# A nanobody against a four-helix bundle protein from Polyangium

An aspartate sits among largely hydrophobic helical residues at the site this nanobody was designed to cover, on a four-helix bundle protein from Polyangium. All structures and binding outcomes here were computed, and none was measured.

Target sequence: MAGDAAGVAEQIERKDSDLARQLRRAMHSVALNTAEGAGNVAGHKRQRYQSALGSACEVLACIQVAQAMRYIGGVDARVLERMDHVIATLGRLVYRRTS

Starting nanobody: QVQLVESGGGLVQAGGSLRLSCAASRRTDSIHVMAWFRQAPGKEREFVAKILMYGSLTTYGDSVKGRFTISRDNAEYLVYLQMDSLKPEDTAVYYCAASTSLRSFLSNYGFDYWGQGTQVTVSS

Modelled complex:
């Protein structure tokens, strides 16, 4: 997950190092909060997964900015598929009602 | 199979407002992006607005920025388009669209599901 968009961050860094740093930080936050959620009790699990989902949205926003500024042409289909999977998984964990 | 149903279209005077609604027939956990497009007679379909279904990240077409607002209500599987300061140039059939992939947030392509459209007519 954090490594899936590393190539995107490298491309951005050549043009805008601050945006690349923001993207990397968000990617790391997804991984860390997902791991912490897996190790916590139900209430804390949701809070950690909610933070991970927010960071995943930040990753997407950084990529959208990079496309708009033409720092990158597009995103590899494999990266998009993994992001889709991560977000779908986190969405299910965050919006589940049962504990 | 997701079915999208638009409502809220109609006739309104220039300067007025309308609120369009789009209801999805199934749970939105597989839908990542929902959007509004419009098509005036003799013109190509134009992107209006899109929203990420689990956050609040939105994007707007340049011609509607500042006047239209897209929003959602996850509890009712509804997406709205609030259209303010309407102009005759906004006259079109408005379509709701949905995608199961983030590619449709990063581009205006890849929407898998489409509604039948609702007519919006803005009189001068």
């Amino acid at each position: 997950m954090a490594g899936d968009a590393a190539g995107v961050a490298e491309q951005i860094e050549r043009k805008d190092s601050d945006l690349a740093r923001q993207l990397r930080r968000a990617m790391h936050s997804v991984a860390l909060n997902t791991a912490e959620g897996a190790g916590n009790v139900a209430g804390h699990k949701r809070q950690r997964y909610q933070s991970a989902l927010g960071s995943a949205c930040e990753v997407l926003a950084c990529i959208q900015v990079a496309q708009a500024m033409r720092y990158i042409g597009g995103v590899d289909a494999r990266v998009l598929e993994r992001m889709d999977h991560v977000i779908a998984t986190l969405g299910r964990l965050v919006y589940r009602r049962t504990s | 199979q997701v079915q999208l149903v638009e409502s809220g279209g109609g006739l309104v005077q220039a300067g007025g407002s309308l609120r369009l609604s789009c209801a999805a027939s199934r749970r939105t956990d597989s839908i990542h992006v929902m959007a509004w497009f419009r098509q005036a007679p003799g013109k190509e379909r134009e992107f209006v607005a899109k929203i990420l279904m689990y956050g609040s990240l939105t994007t707007y077409g340049d011609s509607v920025k500042g006047r239209f607002t897209i929003s959602r209500d996850n509890a009712e599987y509804l997406v709205y388009l609030q259209m303010d300061s309407l102009k005759p140039e906004d006259t079109a059939v408005y379509y709701c669209a949905a995608s199961t992939s983030l590619r449709s947030f990063l581009s205006n392509y890849g929407f898998d599901y489409w509604g039948q459209g609702t007519q919006v007519t803005v009189s001068s």

Residues are numbered sequentially along each chain, without an antibody numbering scheme.

In the starting model, that aspartate, target D84, formed hydrogen bonds with binder H32 (CDR1), S101 and the backbone of L102 (both CDR3). Binder L102, F105 and L106 covered a patch including target L60, I63, M83 and I87. In CDR2, binder L52, Y54 and L57 lay against neighbouring helical surface, and T59 hydrogen-bonded to target Q64. Each variant was built on, and compared with, the best design so far, called the incumbent.

## 1. S107V

The S107V variant was predicted to bind less well than the incumbent, here the starting design. This CDR3 serine had no steady target contact, yet with valine the model could not place the binder confidently. The contacts did not explain the loss, though a branched side chain may have disturbed the loop.

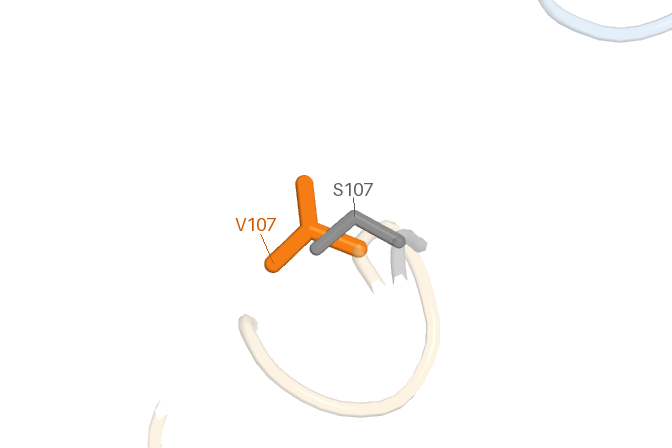
S107V, with no target residue near enough to draw; close-ups show old side chains in gray, new ones in orange and target residues in blue. These views use one predicted model apiece and draw its polar contacts as dashes; the text goes by what most predictions agree on, which may be fewer bonds.

## 2. T100R

According to the model, T100R increased binding, and it was carried forward. Both threonine and arginine at this CDR3 position only grazed target D84, while binder H32 shifted its hydrogen bond from that aspartate's side chain to its backbone. A positive charge near the acid may have helped, although no salt bridge appeared.

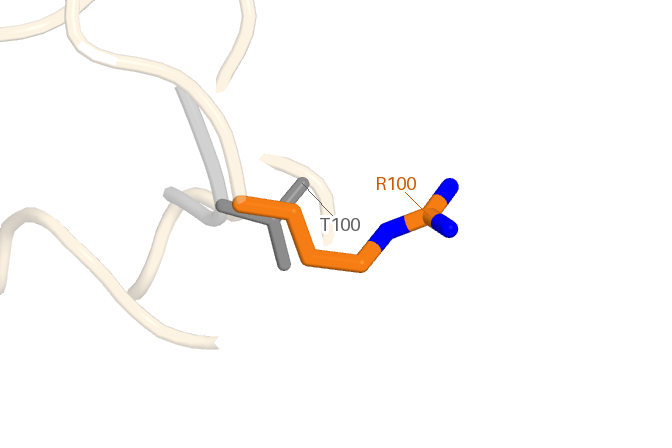
T100R, with no target residue near enough to draw.

## 3. Y54H + L57P

When Y54H + L57P was applied, predicted binding fell sharply. In CDR2, Y54 had rested on target I87, A88 and G91, and L57 on target C57, L60 and A61. The variant had no reliable pose. Histidine is smaller and more polar than tyrosine, and proline constrains the backbone, but their effects could not be separated.

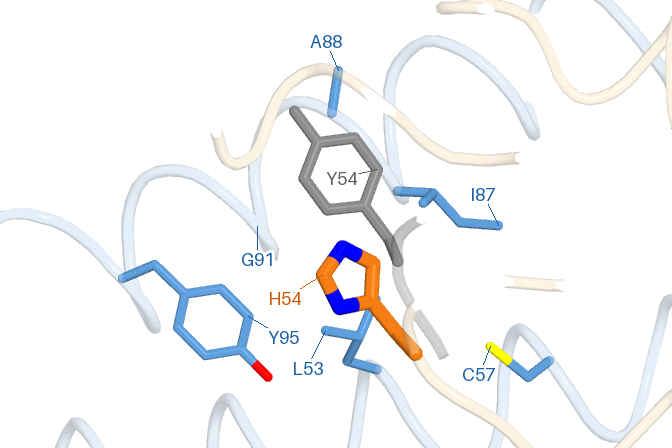
Y54H with target L53, I87, A88, G91 and Y95.

## 4. L57V + L106I

With L57V + L106I in place, the binder was predicted to fall far short of the incumbent. CDR2's L57 had covered target C57, L60 and A61, and CDR3's L106 target L60, I63 and Q64. No confident placement remained. Both replacements are hydrophobic but branch nearer the backbone, so shape may have mattered at either position.

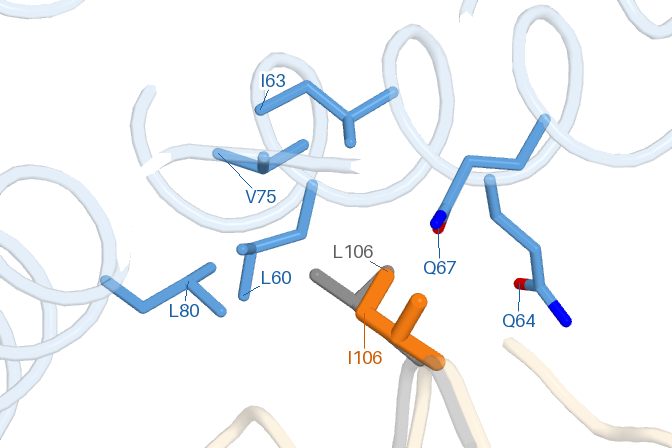
L106I with target L60, I63, Q64 and Q67.

## 5. R103Y

R103Y rendered the binder much less potent in the prediction. Either side chain at this CDR3 position only brushed target L80. The losses lay elsewhere: binder H32 and S101 gave up their hydrogen bonds to target D84, and H32 left target I87. This suggested that the arginine indirectly supported the arrangement around the aspartate.

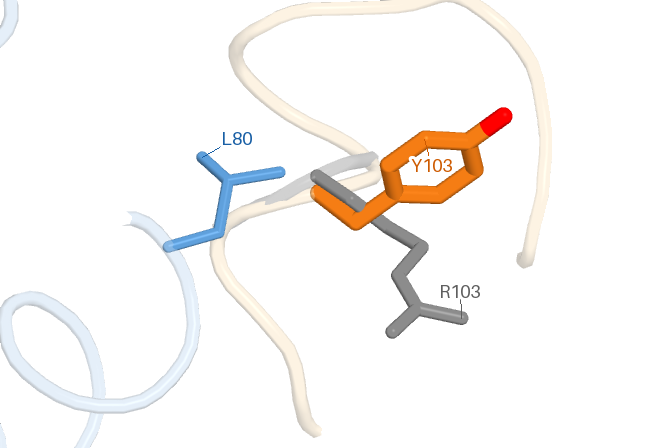
R103Y beside target L80.

## 6. L102F

For L102F, the computed result was a large loss of binding relative to the incumbent. This CDR3 leucine had nestled against target M83, D84 and I87, with its backbone hydrogen-bonded to D84. With phenylalanine, the pose became uncertain. The ring was probably too bulky or rigid for the space.

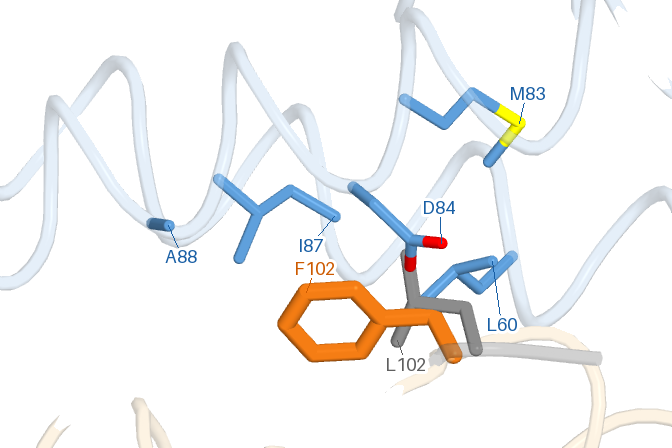
L102F with target L60, M83, D84 and I87.

## 7. H32F + S101D

The model indicated that H32F + S101D greatly decreased binding, and it gave no dependable pose. Binder H32 had hydrogen-bonded to the backbone of target D84 and touched target I87 and A88, while S101 had bonded to D84's side chain. Phenylalanine lacks histidine's polar atoms, and a new aspartate could repel D84. Neither substitution could be blamed individually.

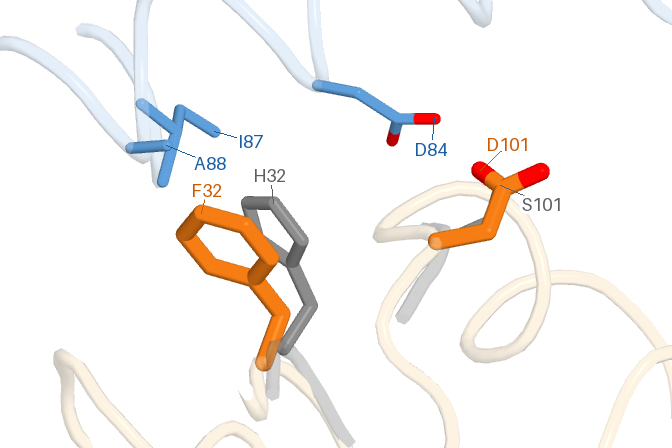
H32F + S101D laid onto the incumbent's pose, with target D84, I87 and A88.

## 8. H32F + L52I

Predicted binding went down with H32F + L52I. Of the histidine's contacts with target D84, I87 and A88, F32 kept only A88. In CDR2, L52 had leaned on target C57 and L60, whereas I52 scarcely reached C57. Thinner packing at either position could have accounted for the loss.

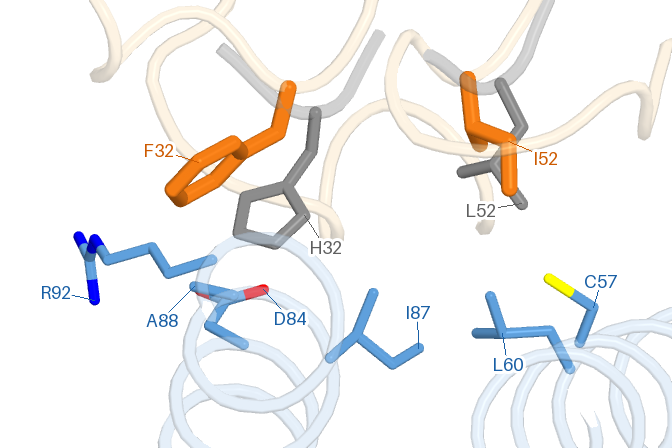
H32F + L52I with target C57, L60, D84, I87 and A88.

## 9. L57G + L102D

Carrying L57G + L102D, the binder badly underperformed the incumbent in the prediction, with no trustworthy pose. Glycine removed the side chain that had covered target C57, L60 and A61. Aspartate put a negative charge where leucine had met target M83, I87 and the acidic D84. Either could have been costly.

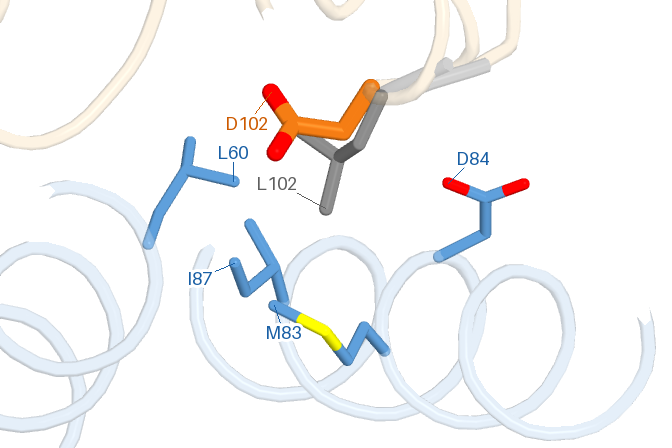
L102D laid onto the incumbent's pose, with target L60, M83, D84 and I87.

## 10. L102K + F105Y

L102K + F105Y made the binder far less potent in the model, which could not settle on a pose. Lysine brought charge to the leucine's place beside target M83 and I87. Tyrosine added a hydroxyl to the CDR3 ring that had lain on target L60 and Q64. Burying polar groups was a plausible cost, though neither substitution was isolated.

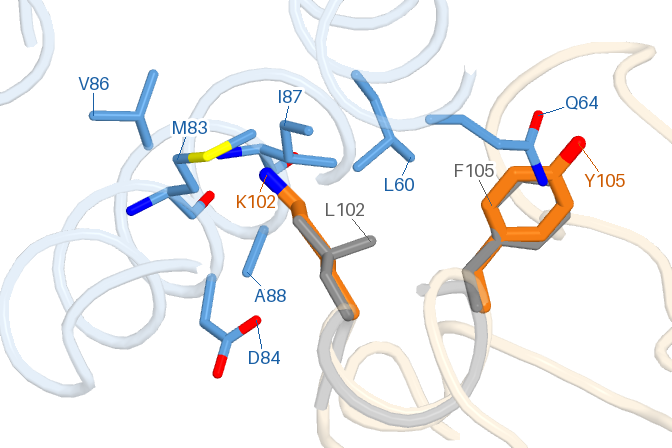
L102K + F105Y laid onto the incumbent's pose, with target L60, Q64, M83, D84 and I87.

## 11. L102R

Predicted binding for L102R was far below the incumbent's, and the placement was unreliable. Arginine might in principle have paired with target D84, but the leucine had also fitted against the hydrophobic target M83 and I87. Together with L102F, this suggested that the position needed both a nonpolar side chain and a leucine-like shape.

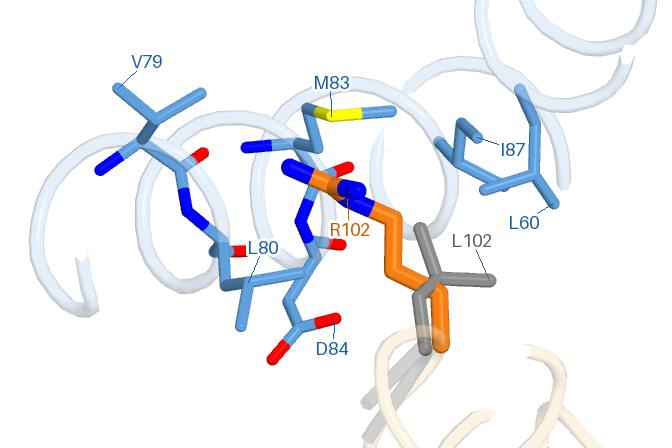
L102R laid onto the incumbent's pose, with target L60, M83, D84 and I87.

## 12. H32L

According to the model, H32L increased binding, and it joined T100R in the incumbent. Leucine stayed against target D84 and A88, without histidine's backbone hydrogen bond or its contact with target I87. That bond was evidently dispensable. The contacts alone did not explain the gain, but a compact nonpolar side chain may have been easier to bury.

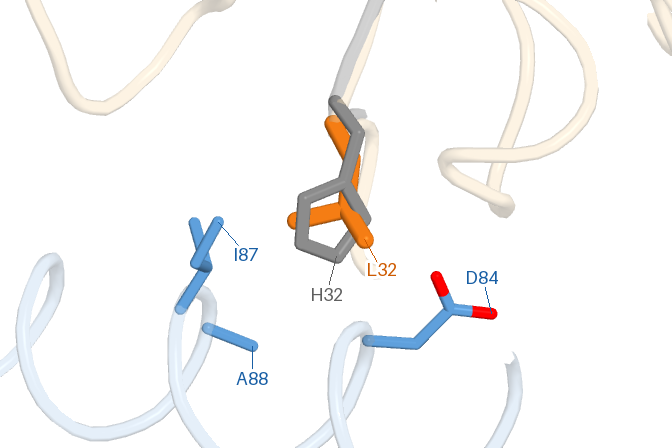
H32L with target D84, I87 and A88.

## 13. L57W

When L57W was applied, predicted binding dropped. Leucine had spanned target C57, L60 and A61, but tryptophan touched only A61. Binder L52 gained contact with target C57, and the F105 backbone hydrogen-bonded to target Q64, without making up the difference. The large ring apparently fitted this stretch of helix less well.

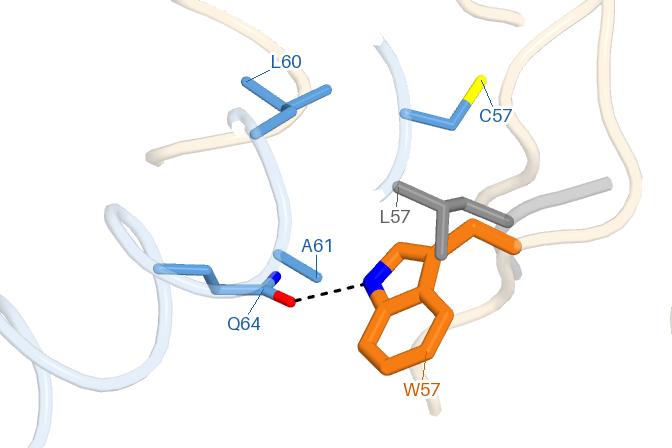
L57W with target C57, L60, A61 and Q64.

## 14. S99A

With S99A in place, the binder matched the incumbent in predicted binding, and the substitution was not kept. Neither residue at this CDR3 position made lasting target contact, consistent with the hydroxyl contributing little.

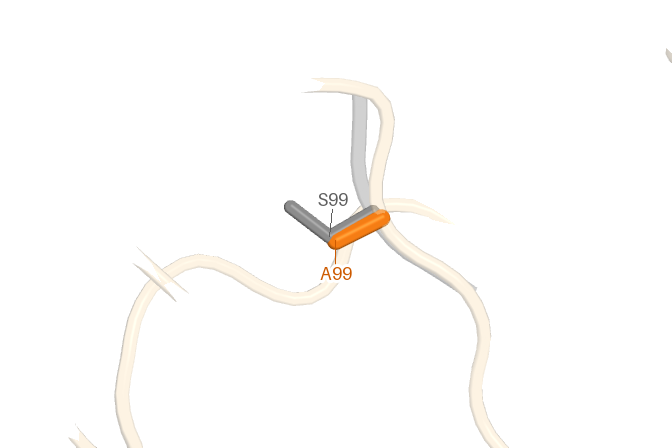
S99A, with no target residue near enough to draw.

## 15. L52I

L52I left the binder's predicted potency about the same and was not adopted. Both isomers rested on target L60. This hinted that H32F had caused the loss in variant 8, although the incumbent had since changed.

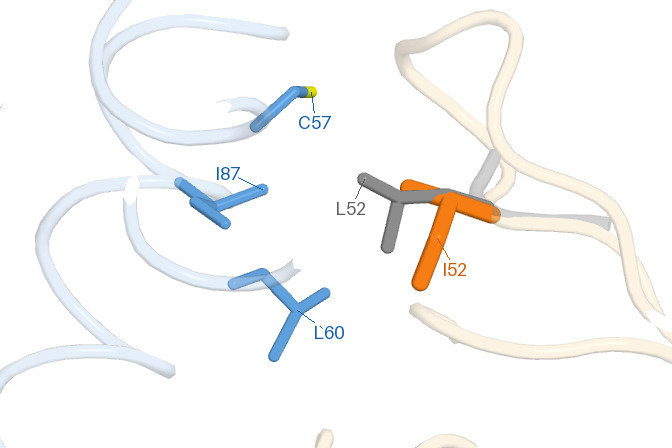
L52I with target C57, L60 and I87.

## 16. Y54G

For Y54G, predicted binding was roughly level with the incumbent, which stayed. Tyrosine had contacted target L53, I87, A88, G91 and Y95. Glycine only skimmed L53, I87 and Y95, and binder L57 lost target C57. The ring therefore seemed to add little overall, casting suspicion on the proline in variant 3.

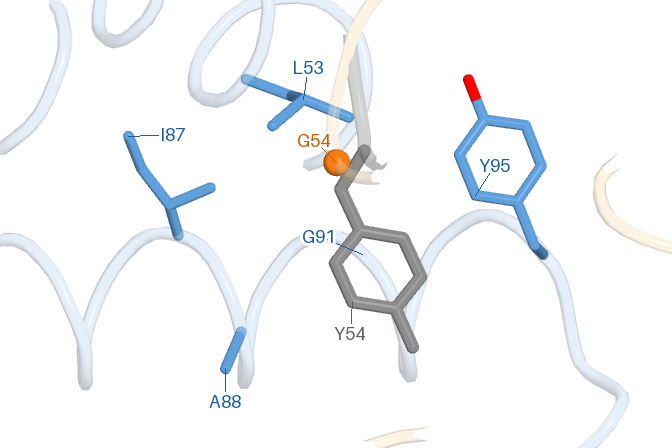
Y54G with target L53, I87, A88, G91 and Y95.

## 17. L32F + L106F

In the model, L32F + L106F decreased binding. Both rings kept the leucines' contacts: F32 added target I87, while F106 added target L80 and a backbone hydrogen bond to target Q67. However, binder Y54 lost target L53, binder L57 lost target C57, and binder L102 lost target I87. One or both rings may have pushed other residues out of place.

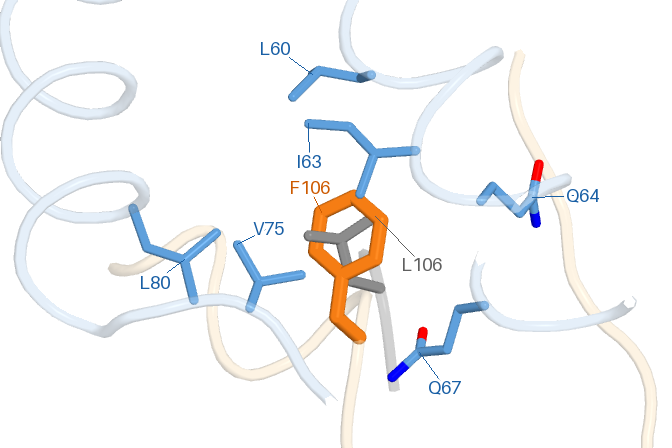
L106F with target L60, I63, Q64, Q67 and L80.

## 18. M53W + S56P

With M53W + S56P applied, predicted binding went up, and both CDR2 substitutions were kept. Binder position 53 made no steady target contact before or after, and position 56 still only grazed target C57. In CDR1, the D29 backbone gained a hydrogen bond to target R92, and L32 reached target I87. The pair may have steadied the loops, but neither substitution was tested alone.

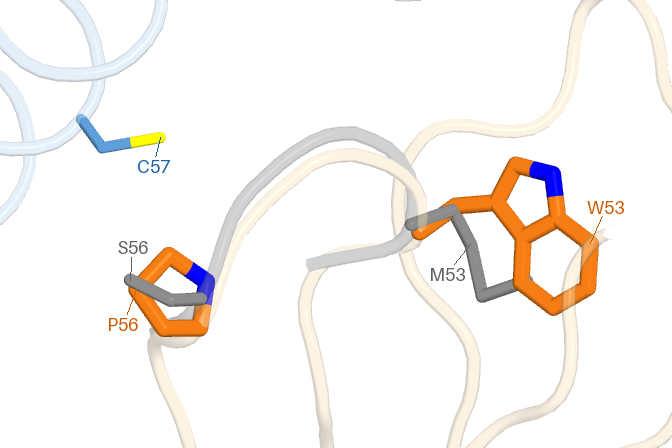
M53W + S56P near target C57.

## The resulting design

The best design combined H32L, M53W, S56P and T100R. It had a confidently modelled interface and was predicted to bind far better than the start.

Final sequence: QVQLVESGGGLVQAGGSLRLSCAASRRTDSILVMAWFRQAPGKEREFVAKILWYGPLTTYGDSVKGRFTISRDNAEYLVYLQMDSLKPEDTAVYYCAASRSLRSFLSNYGFDYWGQGTQVTVSS

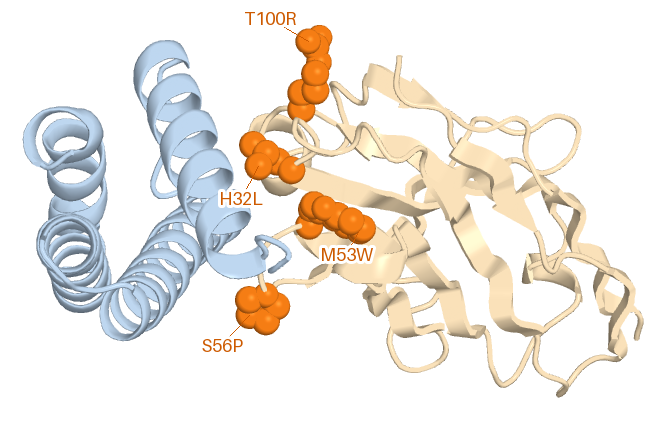
The final complex, with the target in pale blue, the binder in pale orange and side chains differing from the start as orange spheres.

## What the target wants from a binder

The predictions favored well-fitted aliphatic side chains on the hydrophobic helical surface. The clearest case was binder L102, against target L60, M83, D84 and I87. Binder L57 suited target C57, L60 and A61, and leucine at binder position 32 suited target D84, I87 and A88. Binder F105 and L106 covered target L60 and Q64, though neither was varied alone.

The polar partners retained were binder S101 and the L102 backbone for target D84, and binder T59 for target Q64. Arginine was favored nearby at binder positions 100 and 103. Binder position 52 accepted isoleucine and position 54 glycine, while the W53 and P56 pair appeared to help indirectly.

The predictions argued against charge or a ring at binder position 102, tryptophan at 57, tyrosine at 103 and valine at 107. Every variant with phenylalanine at binder position 32 also lost ground, always alongside another substitution. Extra bulk was best avoided where it cost neighbouring residues their contacts.